The target is a thioredoxin family protein from Actinomycetes.

Target sequence: MKVELLVVVDCPNEAPATALLRRALDELDLGRVEISTQVITDPAEAARINFLGSPSFFVNGLDLFGDPGRLPGISCRVYPTSFGAAGLPSLADLKSALQ

Starting binder sequence: SEDERDERFFERFFRRFERYLEYIAKNGVTERSYKNIKRVYNFMKELLSNNPELRKKYPEFSEYRDKLKELKKELKAQ

Structure prediction before any mutation:
Amino acid sequence: MKVELLVVVDCPNEAPATALLRRALDELDLGRVEISTQVITDPAEAARINFLGSPSFFVNGLDLFGDPGRLPGISCRVYPTSFGAAGLPSLADLKSALQ
Amino acid sequence: SEDERDERFFERFFRRFERYLEYIAKNGVTERSYKNIKRVYNFMKELLSNNPELRKKYPEFSEYRDKLKELKKELKAQ
Repeated sequence: MKVELLVVVDCPNEAPATALLRRALDELDLGRVEISTQVITDPAEAARINFLGSPSFFVNGLDLFGDPGRLPGISCRVYPTSFGAAGLPSLADLKSALQ
Repeated sequence: SEDERDERFFERFFRRFERYLEYIAKNGVTERSYKNIKRVYNFMKELLSNNPELRKKYPEFSEYRDKLKELKKELKAQ
């Protein structure tokens, strides 16, 4: 199981996303899983990997929250939450996606 | 166990595969939507290759390869 955090340069959500992802993995007894952080700077690469904005959460090269209606790009990502749109998924949604 | 996690992942991404098929049925196939559903298919295929018991539960998986071939033909015909 390979877990990646994909971000843009100077993403303000990188640190909170890392902390959220570590917590989700720990609560699922996946604390041994290492998080690899990747910085995406090239629009062509974003298109190739279907990077939907920063931060994105990939497992074995596939976005946990992939959406056929969203376009790739070097941009901020918005996640739906019970409080509306946010820069990160909820802990519960992230854990659900990792289960 | 790792096998149980692989099964939960397969089921989760199978539901995503179905949503991609529904999206394509509604909107038509494009280069992007084909690439995206192909990526989900390849992820599921890898899980099955690593888990023989899971592969037995989804004998219909070969039908999805044929569906992707049909979508690629449709895309090329545009």

All structures and changes in binding described here were predicted by a model, and none was measured.

The first trial, Y20W/Y23F, changed two aromatic residues on the binder's first helix. Both tyrosines lay against target Pro68, and Tyr23 also reached Gly69. Predicted affinity increased, and the variant became the running best. Trp20 and Phe23 both kept contact with Pro68, binder Arg19 joined them, and binder Arg32 gained a hydrogen bond to target Asn50. Aromatic faces stack well on proline rings, and the new pair may have covered this one better, though neither edit could be credited alone.

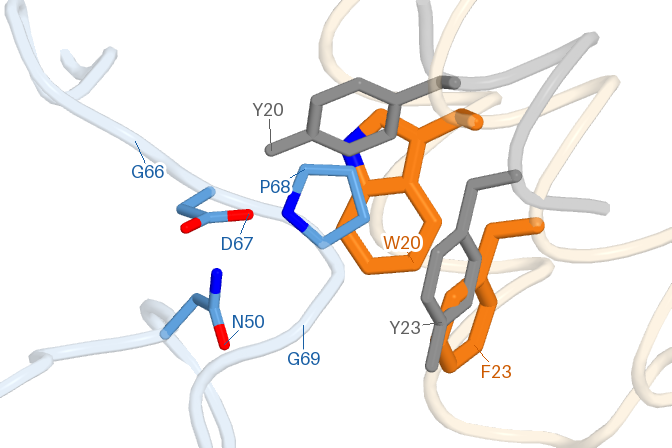
Y20W/Y23F near target Asn50, Pro68 and Gly69, with old side chains in gray, new ones in orange and target residues in blue. In every panel, a dashed line is a polar contact in that particular model; the description keeps to bonds found in a majority of the models.

Next came R5Q/F23M. Binder Arg5 had rested on target Leu30, and Phe23 on target Pro68. Predicted affinity decreased sharply, and the model could no longer place the binder with confidence. Glutamine is shorter than arginine and methionine lacks a ring, so either could have cost packing.

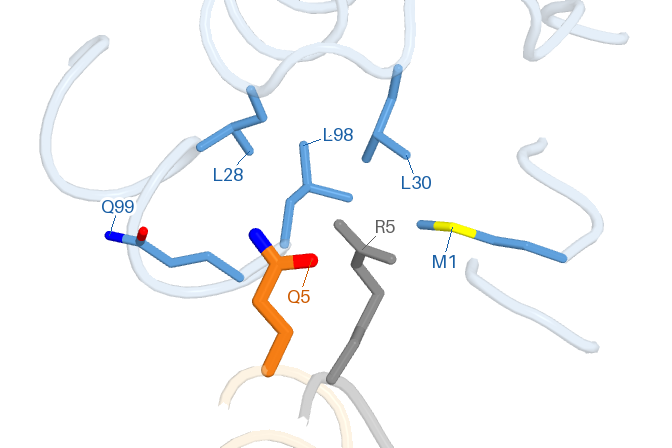
R5Q near target Met1, Leu28 and Leu30, with the variant laid onto the earlier design's pose.

R5F put an aromatic ring in place of the same binder arginine beside target Leu30. The result was a decrease in predicted affinity. Phe5 met target Met1 instead, and the pose shifted. Binder Asp6 gained a hydrogen bond to target Asn60, while binder Arg16 lost its bonds to the backbone of target Asp63 and Leu64. The ring may have drawn the helix into a less favorable position.

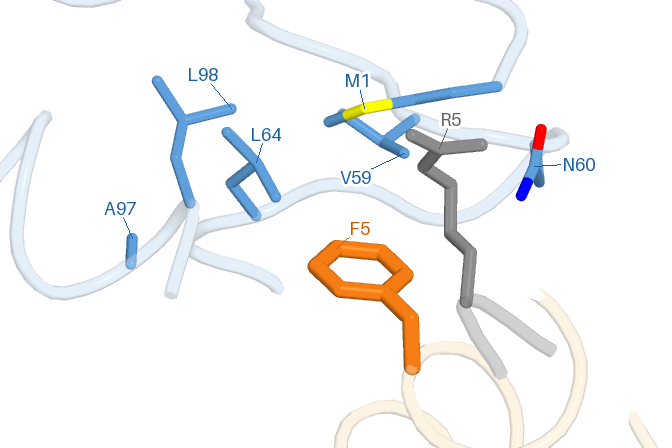
R5F near target Met1, Val59 and Asn60, with the old binder laid onto the new pose.

F23L replaced only the binder phenylalanine lying on target Pro68. Predicted affinity decreased steeply, and no reliable pose emerged. Leucine, like the methionine tried earlier, is hydrophobic but has no flat face, which suggested that the proline needed an aromatic partner here.

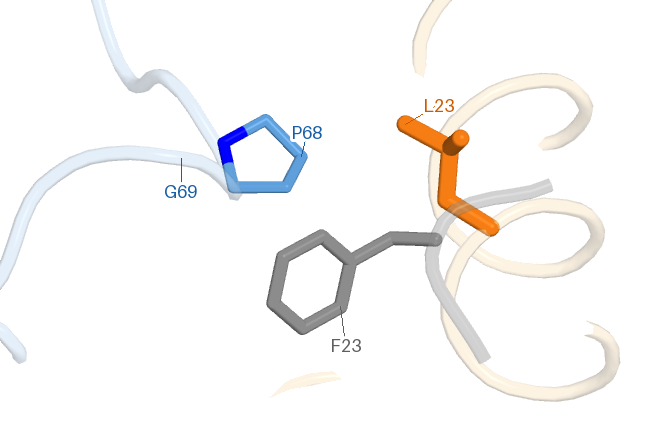
F23L near target Pro68 and Gly69, with the variant laid onto the earlier design's pose.

R12L/R32K edited both binder helices. Arg12, on the first, hydrogen-bonded to the backbone of target Leu64 and touched Ala97. Arg32, on the second, hydrogen-bonded to target Asn50 and touched Pro72. A large decrease in predicted affinity followed, with the binder's placement left uncertain. Leucine cannot donate a side-chain hydrogen bond, and lysine keeps the charge but loses arginine's broad guanidinium group. Either loss could have been responsible.

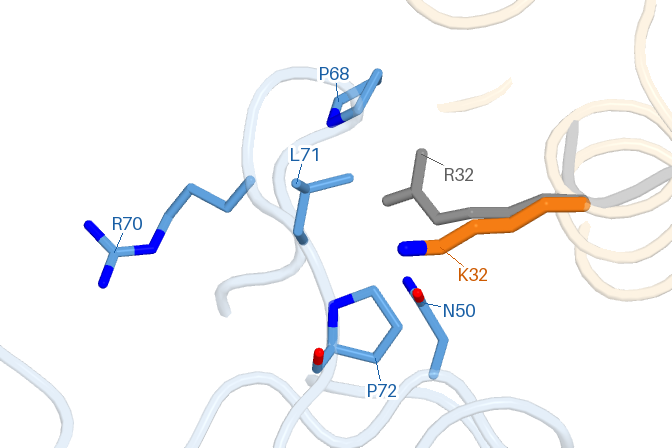
R32K near target Asn50, Arg70 and Pro72, with the variant laid onto the earlier design's pose.

R32T changed binder Arg32 alone, the residue spanning target Asn50 and Pro72. Here too predicted affinity decreased greatly, and the model settled on no dependable pose. Threonine was probably too short to bridge those residues. The lysine variant was also consistent with a need for arginine's reach and shape, although its second edit clouded the comparison.

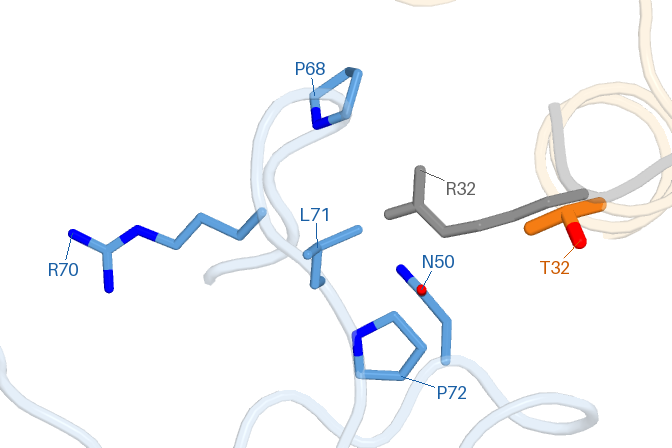
R32T near target Asn50, Arg70 and Pro72.

R16K addressed the middle of the binder's first helix, where Arg16 hydrogen-bonded to the backbone of target Asp63 and Leu64 and lay against Gly66. Predicted affinity decreased markedly, leaving no credible bound arrangement. Lysine may have brought a charge close to this loop without matching arginine's ability to bond to two backbone groups at once.

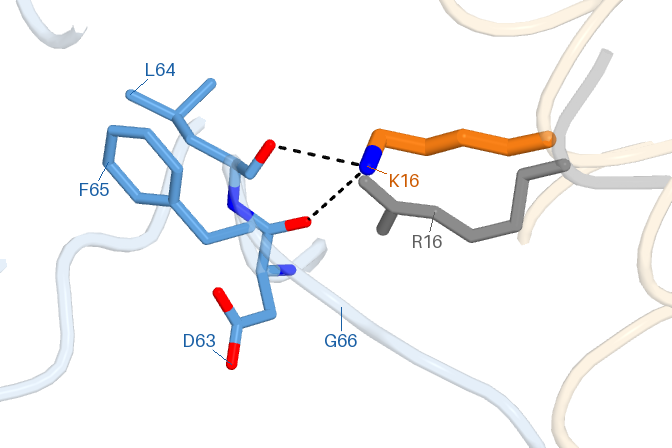
R16K near target Asp63, Leu64 and Gly66.

With R16I, the same binder arginine facing target Asp63, Leu64 and Gly66 became a branched hydrophobic residue. This increased predicted affinity, and the edit joined the running best. Ile16 only grazed the loop, but binder Phe13 now reached target Asp63 and Leu64. The arginine's hydrogen bonds were therefore dispensable. A compact, uncharged residue may have let Phe13 settle closer, while avoiding the cost of partly burying a charge such as lysine's.

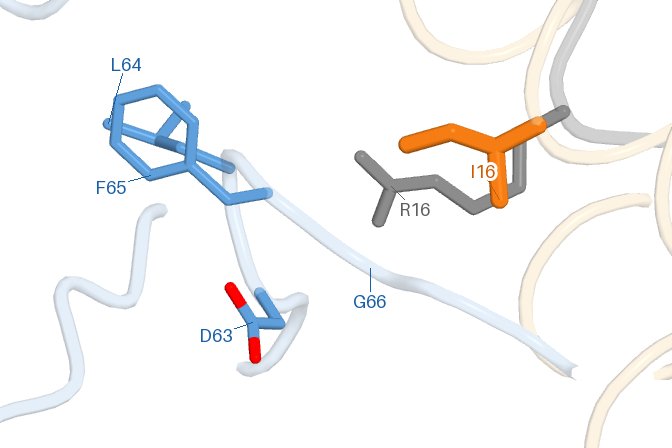
R16I near target Asp63, Leu64 and Gly66.

F9E introduced an acid where binder Phe9 sat among target Met1, Val59 and Leu98. The decrease in predicted affinity was large. Glu9 formed a hydrogen bond to target Asn60 but gave up all three hydrophobic contacts, and binder Arg12 lost its hold on target Leu64 and Ala97. New polar contacts, there and elsewhere, apparently could not pay for leaving a nonpolar patch uncovered.

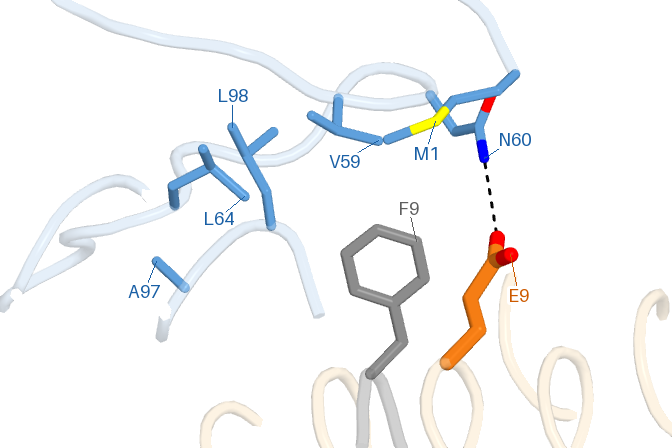
F9E near target Met1, Val59, Asn60 and Leu98.

F9M/I16K altered that same binder phenylalanine, against target Met1, Val59 and Leu98, along with Ile16, which skimmed the loop around target Leu64. Predicted affinity again decreased substantially. Met9 touched only Leu98, Lys16 bonded to the Leu64 backbone, and binder Phe13 lost target Asp63. Both edits may have contributed, since methionine covered less of the patch and lysine had already fared poorly alone.

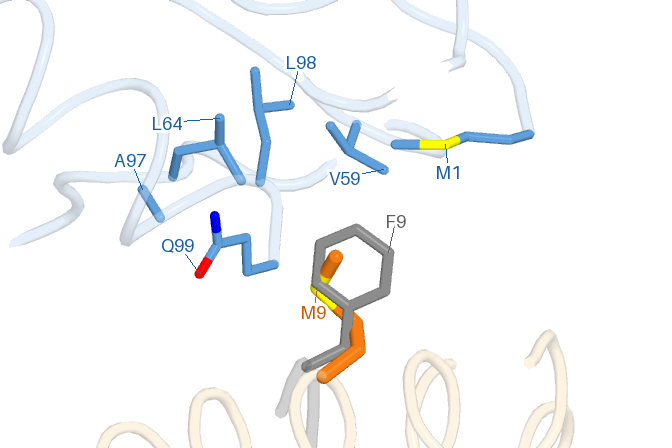
F9M near target Met1, Val59 and Leu98.

W20T exchanged the binder's large indole ring on target Pro68 for a small polar side chain. It brought a steep decrease in predicted affinity. Thr20 still touched the proline, but binder Arg19 no longer did, and the hydrogen bond to target Asn50 passed from binder Arg32 to Asn36. Mere contact seemed insufficient, probably because threonine buries far less surface than tryptophan or tyrosine and favors a helix less.

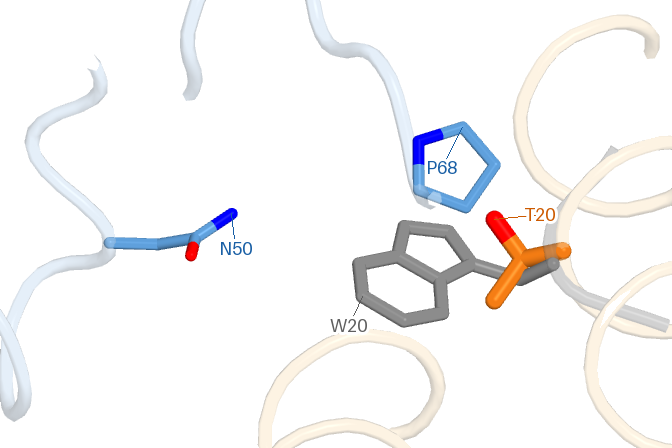
W20T near target Asn50 and Pro68.

F13K placed a positive charge where binder Phe13 lay across target Leu62, Asp63 and Leu64. Predicted affinity decreased heavily, and the model found no convincing way to dock the variant. Although an aspartate was nearby, the two leucines likely made this a surface better suited to a hydrophobic ring.

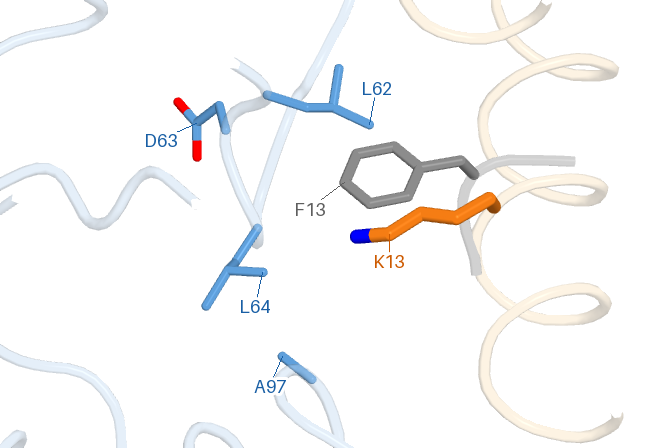
F13K near target Leu62, Asp63 and Leu64.

R19M changed the binder arginine that lay on target Pro68 alongside Trp20 and Phe23. An increase in predicted affinity made this variant the running best. Met19 kept the proline contact, and the only contact lost was a distant one between binder Arg5 and target Gln99. The contacts did not explain the gain, though methionine plausibly offered similar packing without a charge beside a nonpolar ring.

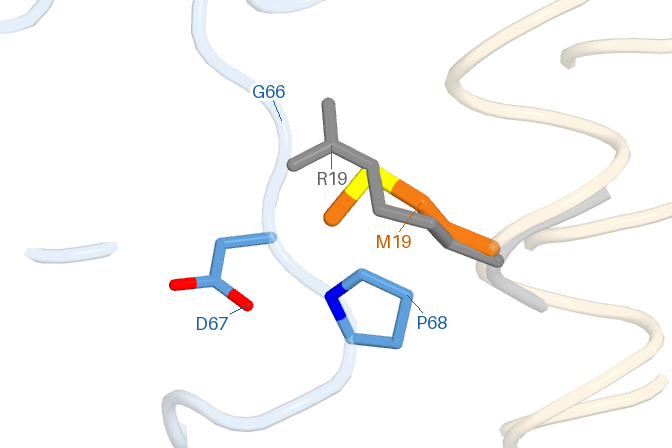
R19M near target Gly66, Asp67 and Pro68.

K35R/F43N turned to the binder's second helix. Lys35 hydrogen-bonded to the backbone of target Arg48, and Phe43 rested on target Asn60 and Leu62. Together the edits decreased predicted affinity. Arg35 bonded to the backbone of target Ala47 instead, Asn43 bonded to the Asn60 backbone while still touching Leu62, and binder Phe13 lost target Asp63. Reduced cover over Leu62 was a possible cause, but the arginine could also have mattered.

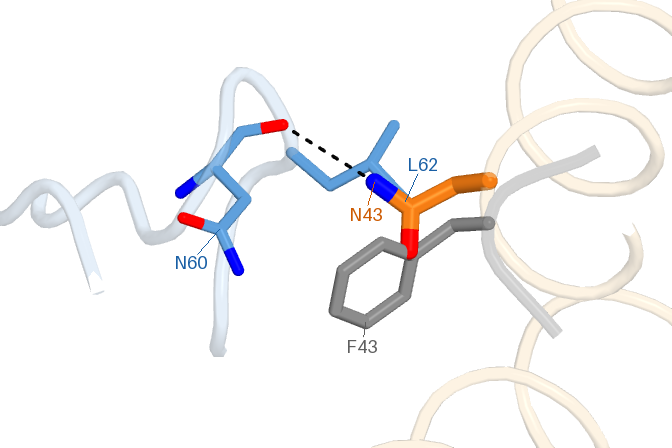
F43N near target Asn60 and Leu62.

F13M/F43N replaced two binder rings that shared target Leu62, with Phe13 also touching Asp63 and Leu64, and Phe43 touching Asn60. For this pair, predicted affinity decreased sharply. Met13 retained only Leu62, and Asn43 made almost no contact. Removing both rings probably left the leucine poorly enclosed, though the share of each edit was unknown.

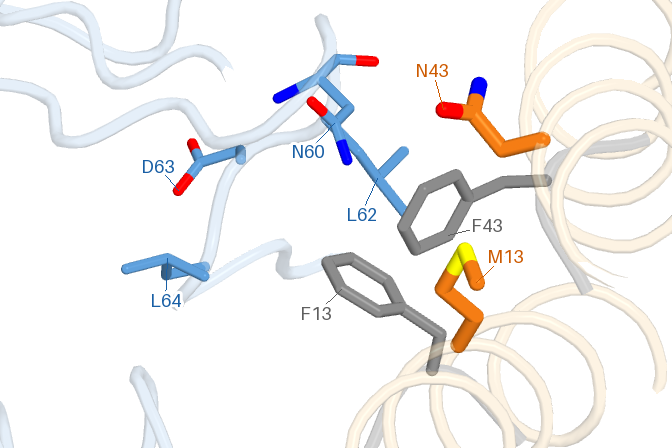
F13M/F43N near target Asn60, Leu62, Asp63 and Leu64.

N36M put a longer, nonpolar side chain at binder Asn36, which lay against target Asn50. Predicted affinity decreased. Met36 kept the same partner, so the contacts offered little explanation. A small amide may simply have suited this polar neighbor, with which it had hydrogen-bonded in some earlier models.

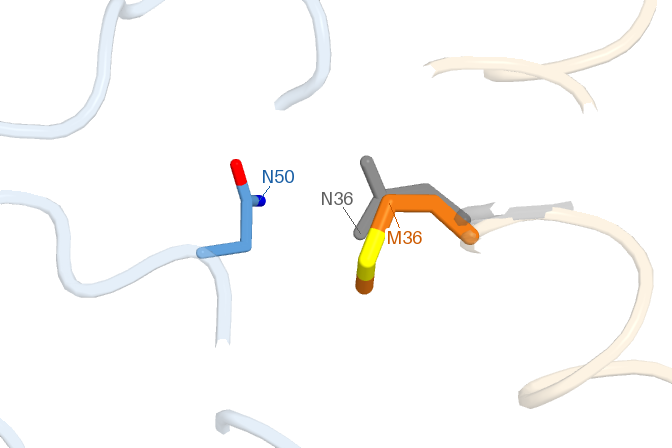
N36M near target Asn50.

The best design overall carried R16I/R19M/Y20W/Y23F. Its predicted affinity was far higher than that of the starting binder, and its interface was modelled with confidence.

Final sequence: SEDERDERFFERFFRIFEMWLEFIAKNGVTERSYKNIKRVYNFMKELLSNNPELRKKYPEFSEYRDKLKELKKELKAQ

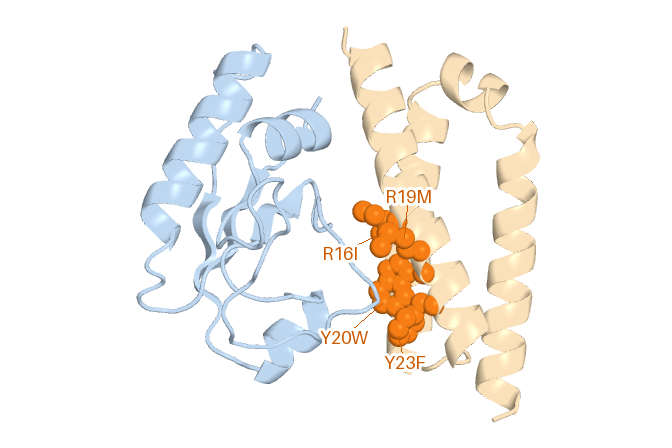
The whole final complex, with the target in pale blue, the binder in pale orange and the side chains that differ from the start as orange spheres.

For this target, the predictions favored hydrophobic cover at three places. Binder Phe9 occupied the patch formed by target Met1, Val59 and Leu98. Binder Phe13 lay across target Leu62 to Leu64, with Phe43 meeting Leu62 from the other helix. Binder Trp20 and Phe23 rested on target Pro68, helped by an uncharged Met19. At binder position 16, compact isoleucine was preferred to either arginine or lysine, even though it hardly touched the target.

Around those patches, the predictions favored keeping polar residues, most clearly binder Arg32, which in the final model bonded to target Asn50 and the Arg70 backbone. Binder Asn36 beside target Asn50 and Arg5 beside target Leu30 also outperformed their replacements. Binder Arg12 and Lys35 supplied hydrogen bonds to the target's backbone but were never edited alone, and Arg39, which did likewise, was never edited at all. The changes to avoid, by these predictions, were charges on the hydrophobic patches, smaller or nonaromatic replacements for the interface rings, and trades of broad packing for a lone hydrogen bond.